Q: The target is a bacterial cupin type-2 domain-containing protein.

Target sequence: MTNSLIRNLFQLIPSSLPHEVFETLAETSTIKIERIISKGHHSPENFWYDQEQTEWVLLLKGQAHLEFEQGIIELNPGDYLTIAAHQKHRVAWTTPEQETLWLVVFYDEGYQLKAGQI

Starting nanobody sequence: QVQLQESGGGLVQPGGSLRLSCAASGFDSSKYQMSWVRQAPGEGREWVSSINSKGDYTWYADSVKGRFTIARDNVKNTLYLLMDSLKSDDTAVYYCAKNDRGFTIDGLGYWGQGTQVTVSS

A: The structures and binding outcomes here are computational estimates, and none has been measured.

Q: Explain what Y57R does to the nanobody's binding.

A: It is predicted to enhance binding. The tyrosine in CDR2 only grazes target K88, whereas arginine forms a salt bridge with target D50 and a hydrogen bond to the backbone of target H86. These links probably outweigh the packing that binder W59 loses against K88. This mutant becomes the working design.

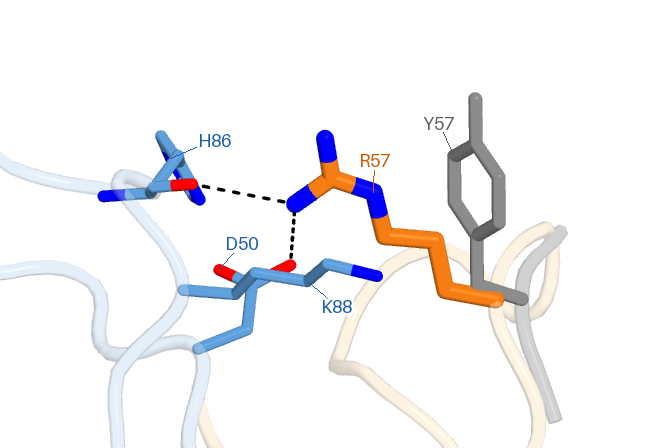
Y57R near target D50, H86 and K88, with the old side chain gray, the new one orange and target residues blue. Each close-up shows one of several predicted models, with close polar atoms joined by dashes; a bond that most other predictions lack is treated as absent in the text.

Q: Does R101H compromise recognition of the target?

A: No, predicted recognition improves. The CDR3 arginine has a salt bridge with target E34 and hydrogen bonds to target T24 and Y49, but sits near the positive target K32. Histidine gives up those bonds, still rests against target F22 and E34, and hydrogen-bonds to E34. Relief from charge repulsion may explain the gain. R101H is kept.

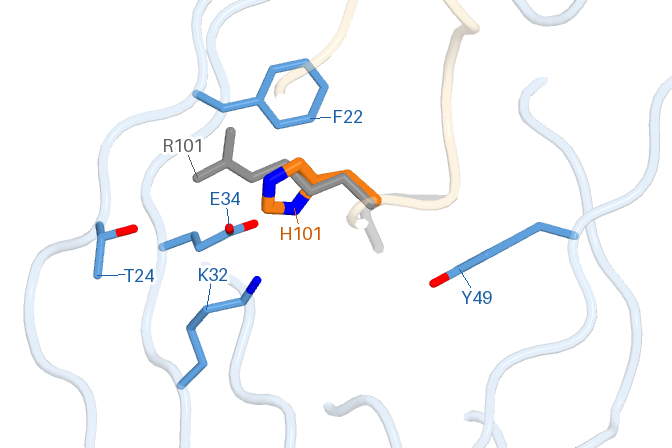
R101H with target F22, T24, K32, E34 and Y49.

Q: Suppose someone swaps in S50Y. Is that an upgrade for binding?

A: No, it is a large predicted downgrade. This CDR2 serine lies just within reach of target F47. The mutant cannot be placed reliably on the target, so its contacts are unknown, and crowding by the bigger ring is only a guess. Serine stays.

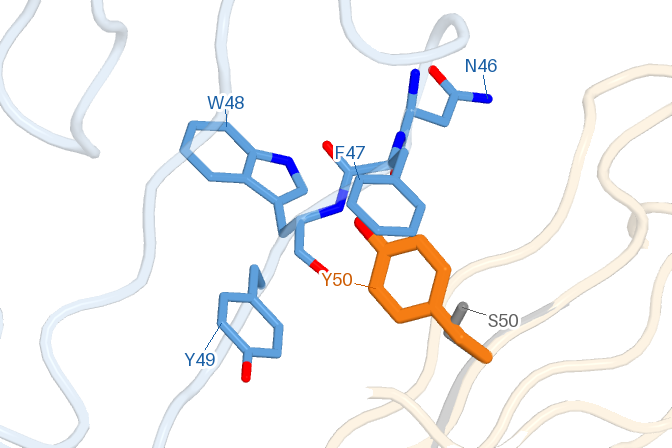
S50Y laid onto the earlier design's pose, with target N46, F47, W48 and Y49.

Q: Would swapping the working design for the S53K mutant improve our hit?

A: No, it is a major predicted setback. The CDR2 serine hydrogen-bonds to target E52, while lysine merely lies against it despite their opposite charges. Binder N52 also loses its hold on target D50, and binder R57 its bond to target H86, suggesting that the long side chain unsettles its neighbours. The substitution is dropped.

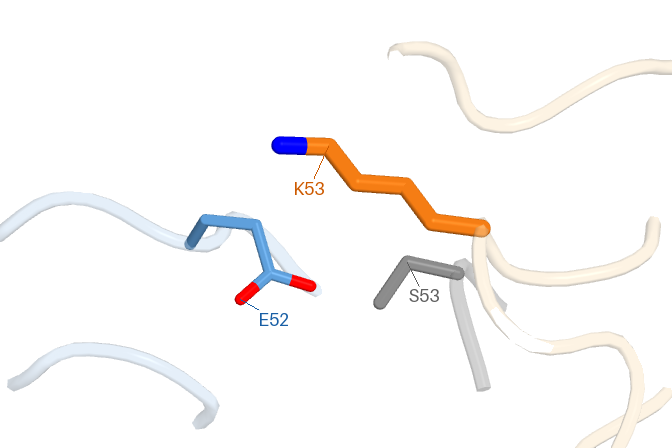
S53K with target E52.

Q: I'm worried G102M might wreck binding. Should I be?

A: No, modelled binding stays about the same. The CDR3 glycine brushes target F47 and Y49. Methionine reaches target Y49, L66, H89 and V91, and its backbone bonds to target S43. However, binder F103 loses its own S43 bond and its contact with target V104 while gaining others, so the loop seems to trade contacts without a net benefit. Glycine remains.

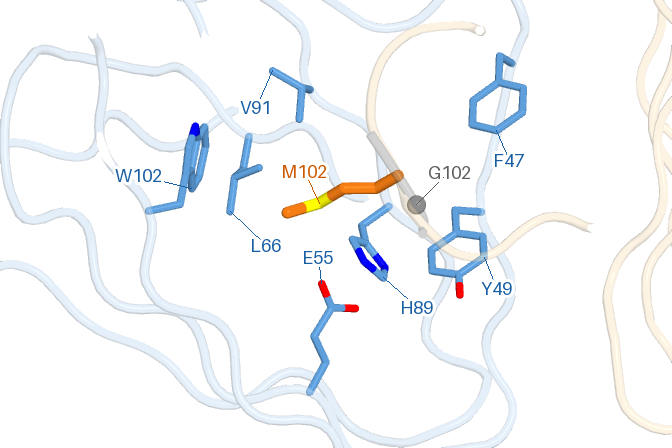
G102M among target residues including Y49, L66, H89 and V91.

Q: What is the expected binding outcome of F103Y?

A: Binding is expected to be roughly unchanged. The CDR3 phenylalanine nestles against target I36, V91, W102 and V104. Tyrosine keeps I36 and V91, adds target H89 and hydrogen-bonds to target E55, but loses W102 and V104. The polar gain may just offset the lost hydrophobic contact. The working design stays as it is.

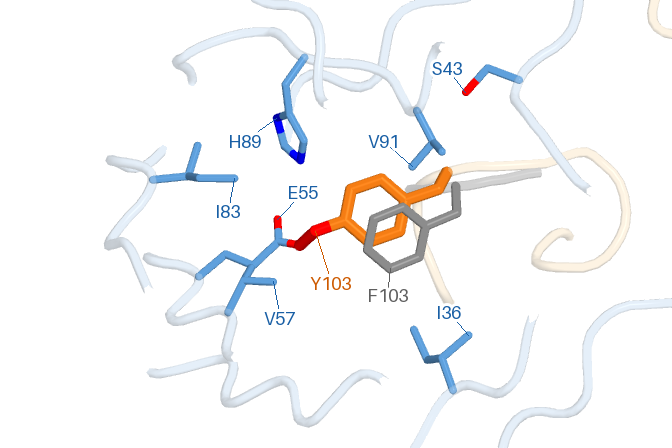
F103Y among target residues including I36, E55, H89 and V91.

Q: Explain what R57E does to binding.

A: It is predicted to impair binding. Glutamate finds a salt bridge with target K88, but forfeits arginine's links to target D50 and H86 and puts a negative charge beside D50. Binder N52 loses its hydrogen bond to D50 too. Pairing with that aspartate appears more valuable than pairing with the lysine, and arginine is retained.

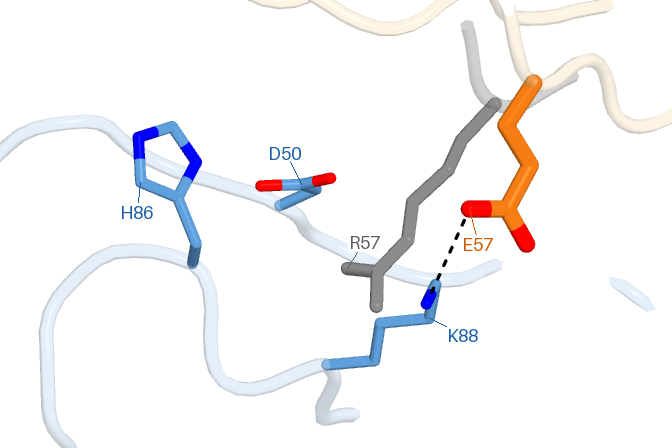
R57E with target D50, H86 and K88.

Q: Does N99V compromise recognition of the target?

A: Yes, computed recognition suffers. Early in CDR3, asparagine leans on target Y49 and bonds to it through the binder's backbone. Valine preserves only the packing. Although other backbone bonds appear further along the loop, binder F103 leaves target V104. The branched side chain may shift the loop unfavorably, and it is not adopted.

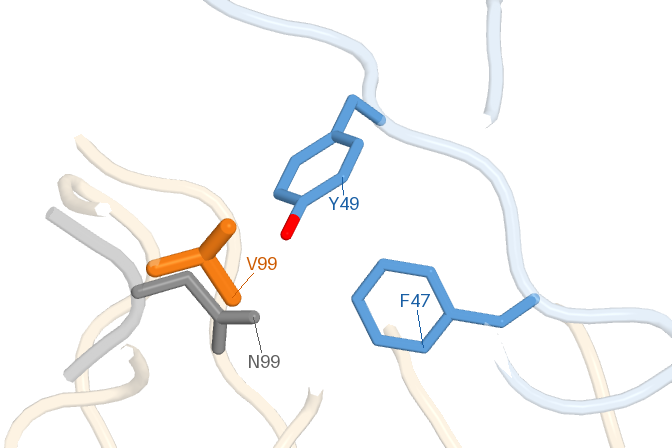
N99V with target F47 and Y49.

Q: Suppose S53H goes in. Would that be an upgrade?

A: No, the prediction is a steep downgrade. Histidine settles against target H86 and gives up serine's hydrogen bond to target E52. As with lysine, the bonds from binder N52 to target D50 and from binder R57 to target H86 disappear. Both mutants suggest that this part of CDR2 tolerates little bulk. Serine is kept.

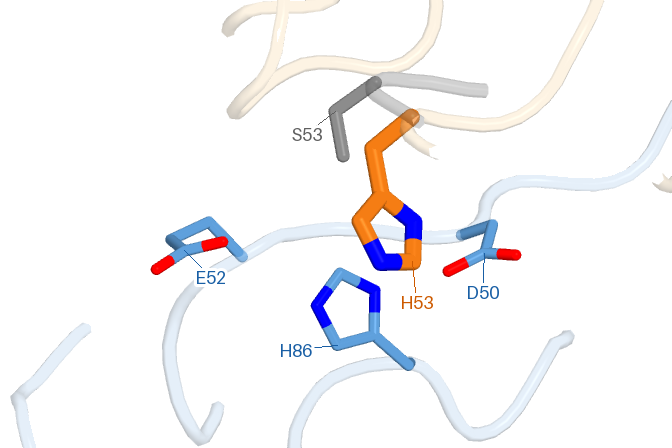
S53H with target D50, E52 and H86.

Q: Would replacing the working design with the D100W mutant improve our hit?

A: No, it is a predicted setback. The CDR3 aspartate has only glancing contact with target K32 and Y49. Tryptophan lies along K32 and hydrogen-bonds to target E34, while binder F103 loses target V104. More contacts appear than vanish, so they do not readily explain the decline. Aspartate stays.

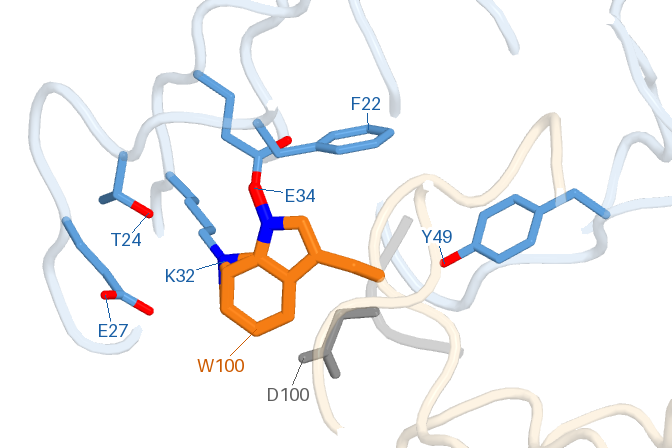
D100W among target residues including K32, E34 and Y49.

Q: I'm concerned that R57Q could ruin binding. Should I be?

A: Yes, binding is predicted to worsen. Glutamine touches and hydrogen-bonds to target K88, in place of arginine's bonds to target D50 and H86. Binder N52 also lets go of D50. Since a neutral residue falls short here too, arginine probably contributes real attraction beyond simply avoiding repulsion. It remains in the working design.

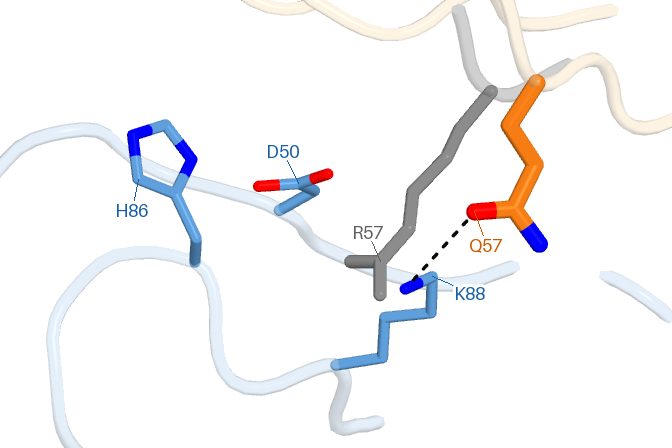
R57Q with target D50, H86 and K88.

Q: What binding outcome is expected from F103R together with T104S?

A: The expectation is improved binding. Arginine keeps phenylalanine's contacts with target V91, W102 and S43, exchanges target I36 and V104 for F22, and forms a salt bridge with target E55. Its hydrocarbon stem and charged tip plausibly suit a hydrophobic site containing an acid.

Next door in CDR3, serine loses threonine's packing against target E20 and H42, but keeps the hydrogen bond to E20 and adds another from its backbone. The substitutions arrive together, so neither can be credited alone. Both join the working design.

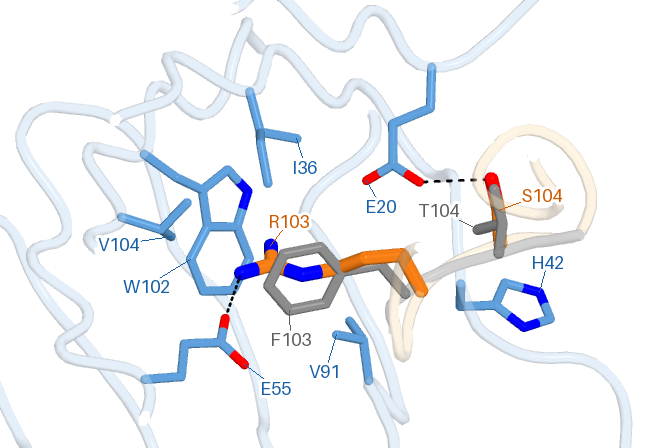
F103R and T104S among target residues including E20, H42, E55, V91 and W102.

Q: Explain how N99K affects binding.

A: It weakens predicted binding. Lysine scarcely reaches target Y49, losing asparagine's packing and backbone bond there, and binder D106 loses its contacts with target E20. Valine also loses that Y49 bond, which suggests that asparagine helps hold the backbone in position. It is retained.

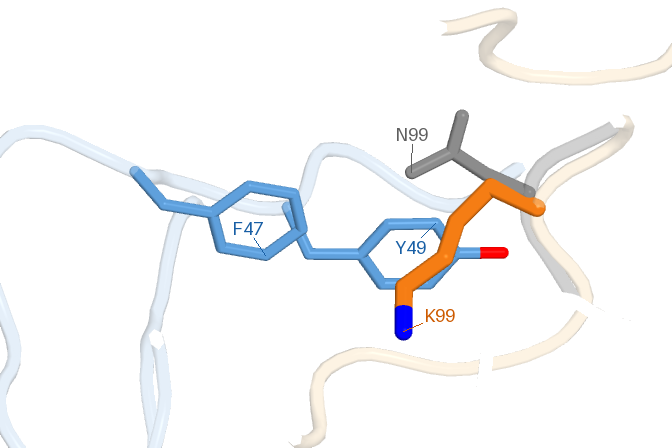
N99K with target F47 and Y49.

Q: Does G102V compromise recognition?

A: Yes, predicted recognition is severely compromised. Glycine now lightly contacts target S43, F47, Y49, H89, R90 and V91, while valine skims only F47 and Y49. Binder R103 loses target F22, and binder S104 and D106 each lose a hydrogen bond to target E20. Methionine is tolerated in the earlier working design, so size alone is an unlikely cause; branching next to the backbone may distort the loop. Valine is left out.

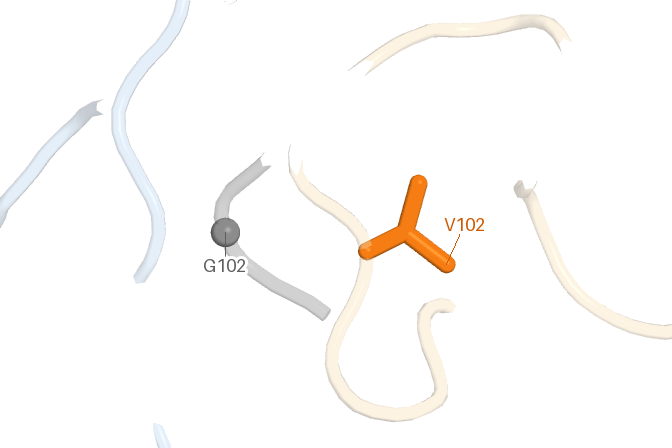
G102V with the old binder laid onto the new pose and no target residue close enough to draw.

Q: Suppose someone introduces both H101I and G102H. Is that an upgrade?

A: No, it is a large downgrade in modelled binding. Isoleucine at 101 keeps target F22 but loses target E34 and F106. Histidine at 102 replaces glycine's light contacts with packing on target Y49 and H89 and a hydrogen bond to target E55. Elsewhere, binder D100 loses its bond to Y49, and binder D106 its hold on target E20. Either substitution, or their combination, could be responsible, and neither is kept.

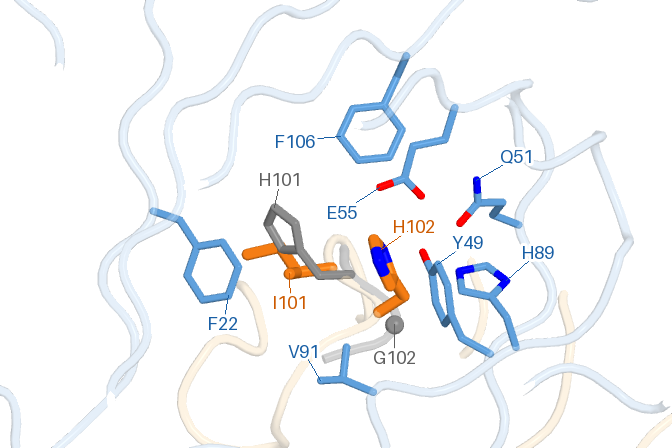
H101I and G102H among target residues including F22, Y49, E55, H89 and F106.

Q: Would trading the working design for the mutant with N52Y and S53T improve our hit?

A: No, a setback is predicted. In CDR2, tyrosine still lies against target D50 but hydrogen-bonds to target H86 instead, while binder R57 loses its H86 bond. Threonine hardly meets target E52, so serine's hydrogen bond is gone. Disruption of this polar network is a plausible cause, though the two effects cannot be separated. Both are discarded.

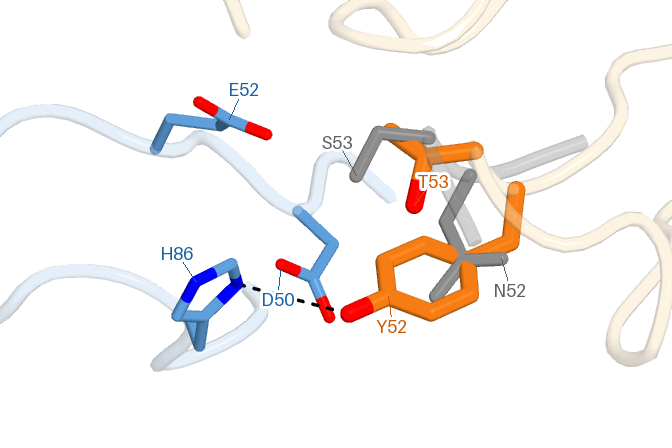
N52Y and S53T with target D50, E52 and H86.

Q: Which design is best overall?

A: The one carrying Y57R, R101H, F103R and T104S. It is predicted to bind far better than the starting nanobody, and its interface is modelled with confidence.

Final sequence: QVQLQESGGGLVQPGGSLRLSCAASGFDSSKYQMSWVRQAPGEGREWVSSINSKGDRTWYADSVKGRFTIARDNVKNTLYLLMDSLKSDDTAVYYCAKNDHGRSIDGLGYWGQGTQVTVSS

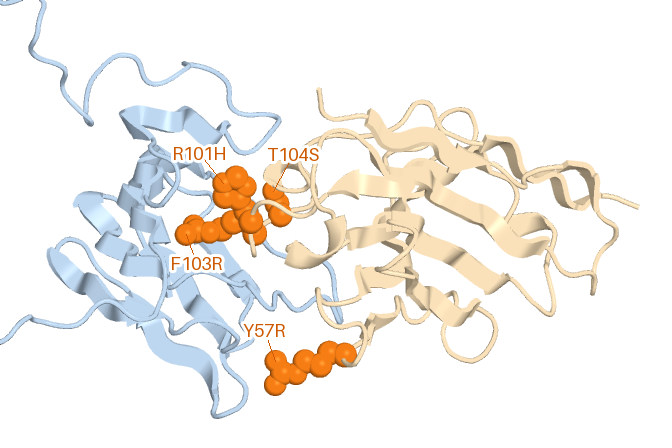
The whole final complex, with the target pale blue, the binder pale orange and the side chains that differ from the start as orange spheres.

Q: What does this target want from a binder?

A: In CDR2, the predictions favor a polar network: arginine at 57 for target D50 and H86, asparagine at 52 for D50, and a small serine at 53 for target E52. Binder Q33, W47, W59, Y60 and D62 also engage the target's stretch from P44 to D50, though no mutant tests them.

In CDR3, they favor N99 and D100 with their backbones bonded to target Y49, histidine at 101 against target F22, E34 and F106, and glycine at 102. Arginine at 103 and serine at 104 are favored as a pair, reaching target E55 and E20 respectively, while the untested binder D106 holds target H19 and E20.

They argue against tyrosine at binder position 50, bulky residues at 53, glutamate or glutamine at 57, valine or lysine at 99, tryptophan at 100 and valine at 102, as well as H101I with G102H and N52Y with S53T. Across these mutants, the predictions tend to favor matching the target's local charges while preserving the neighbouring hydrogen bonds.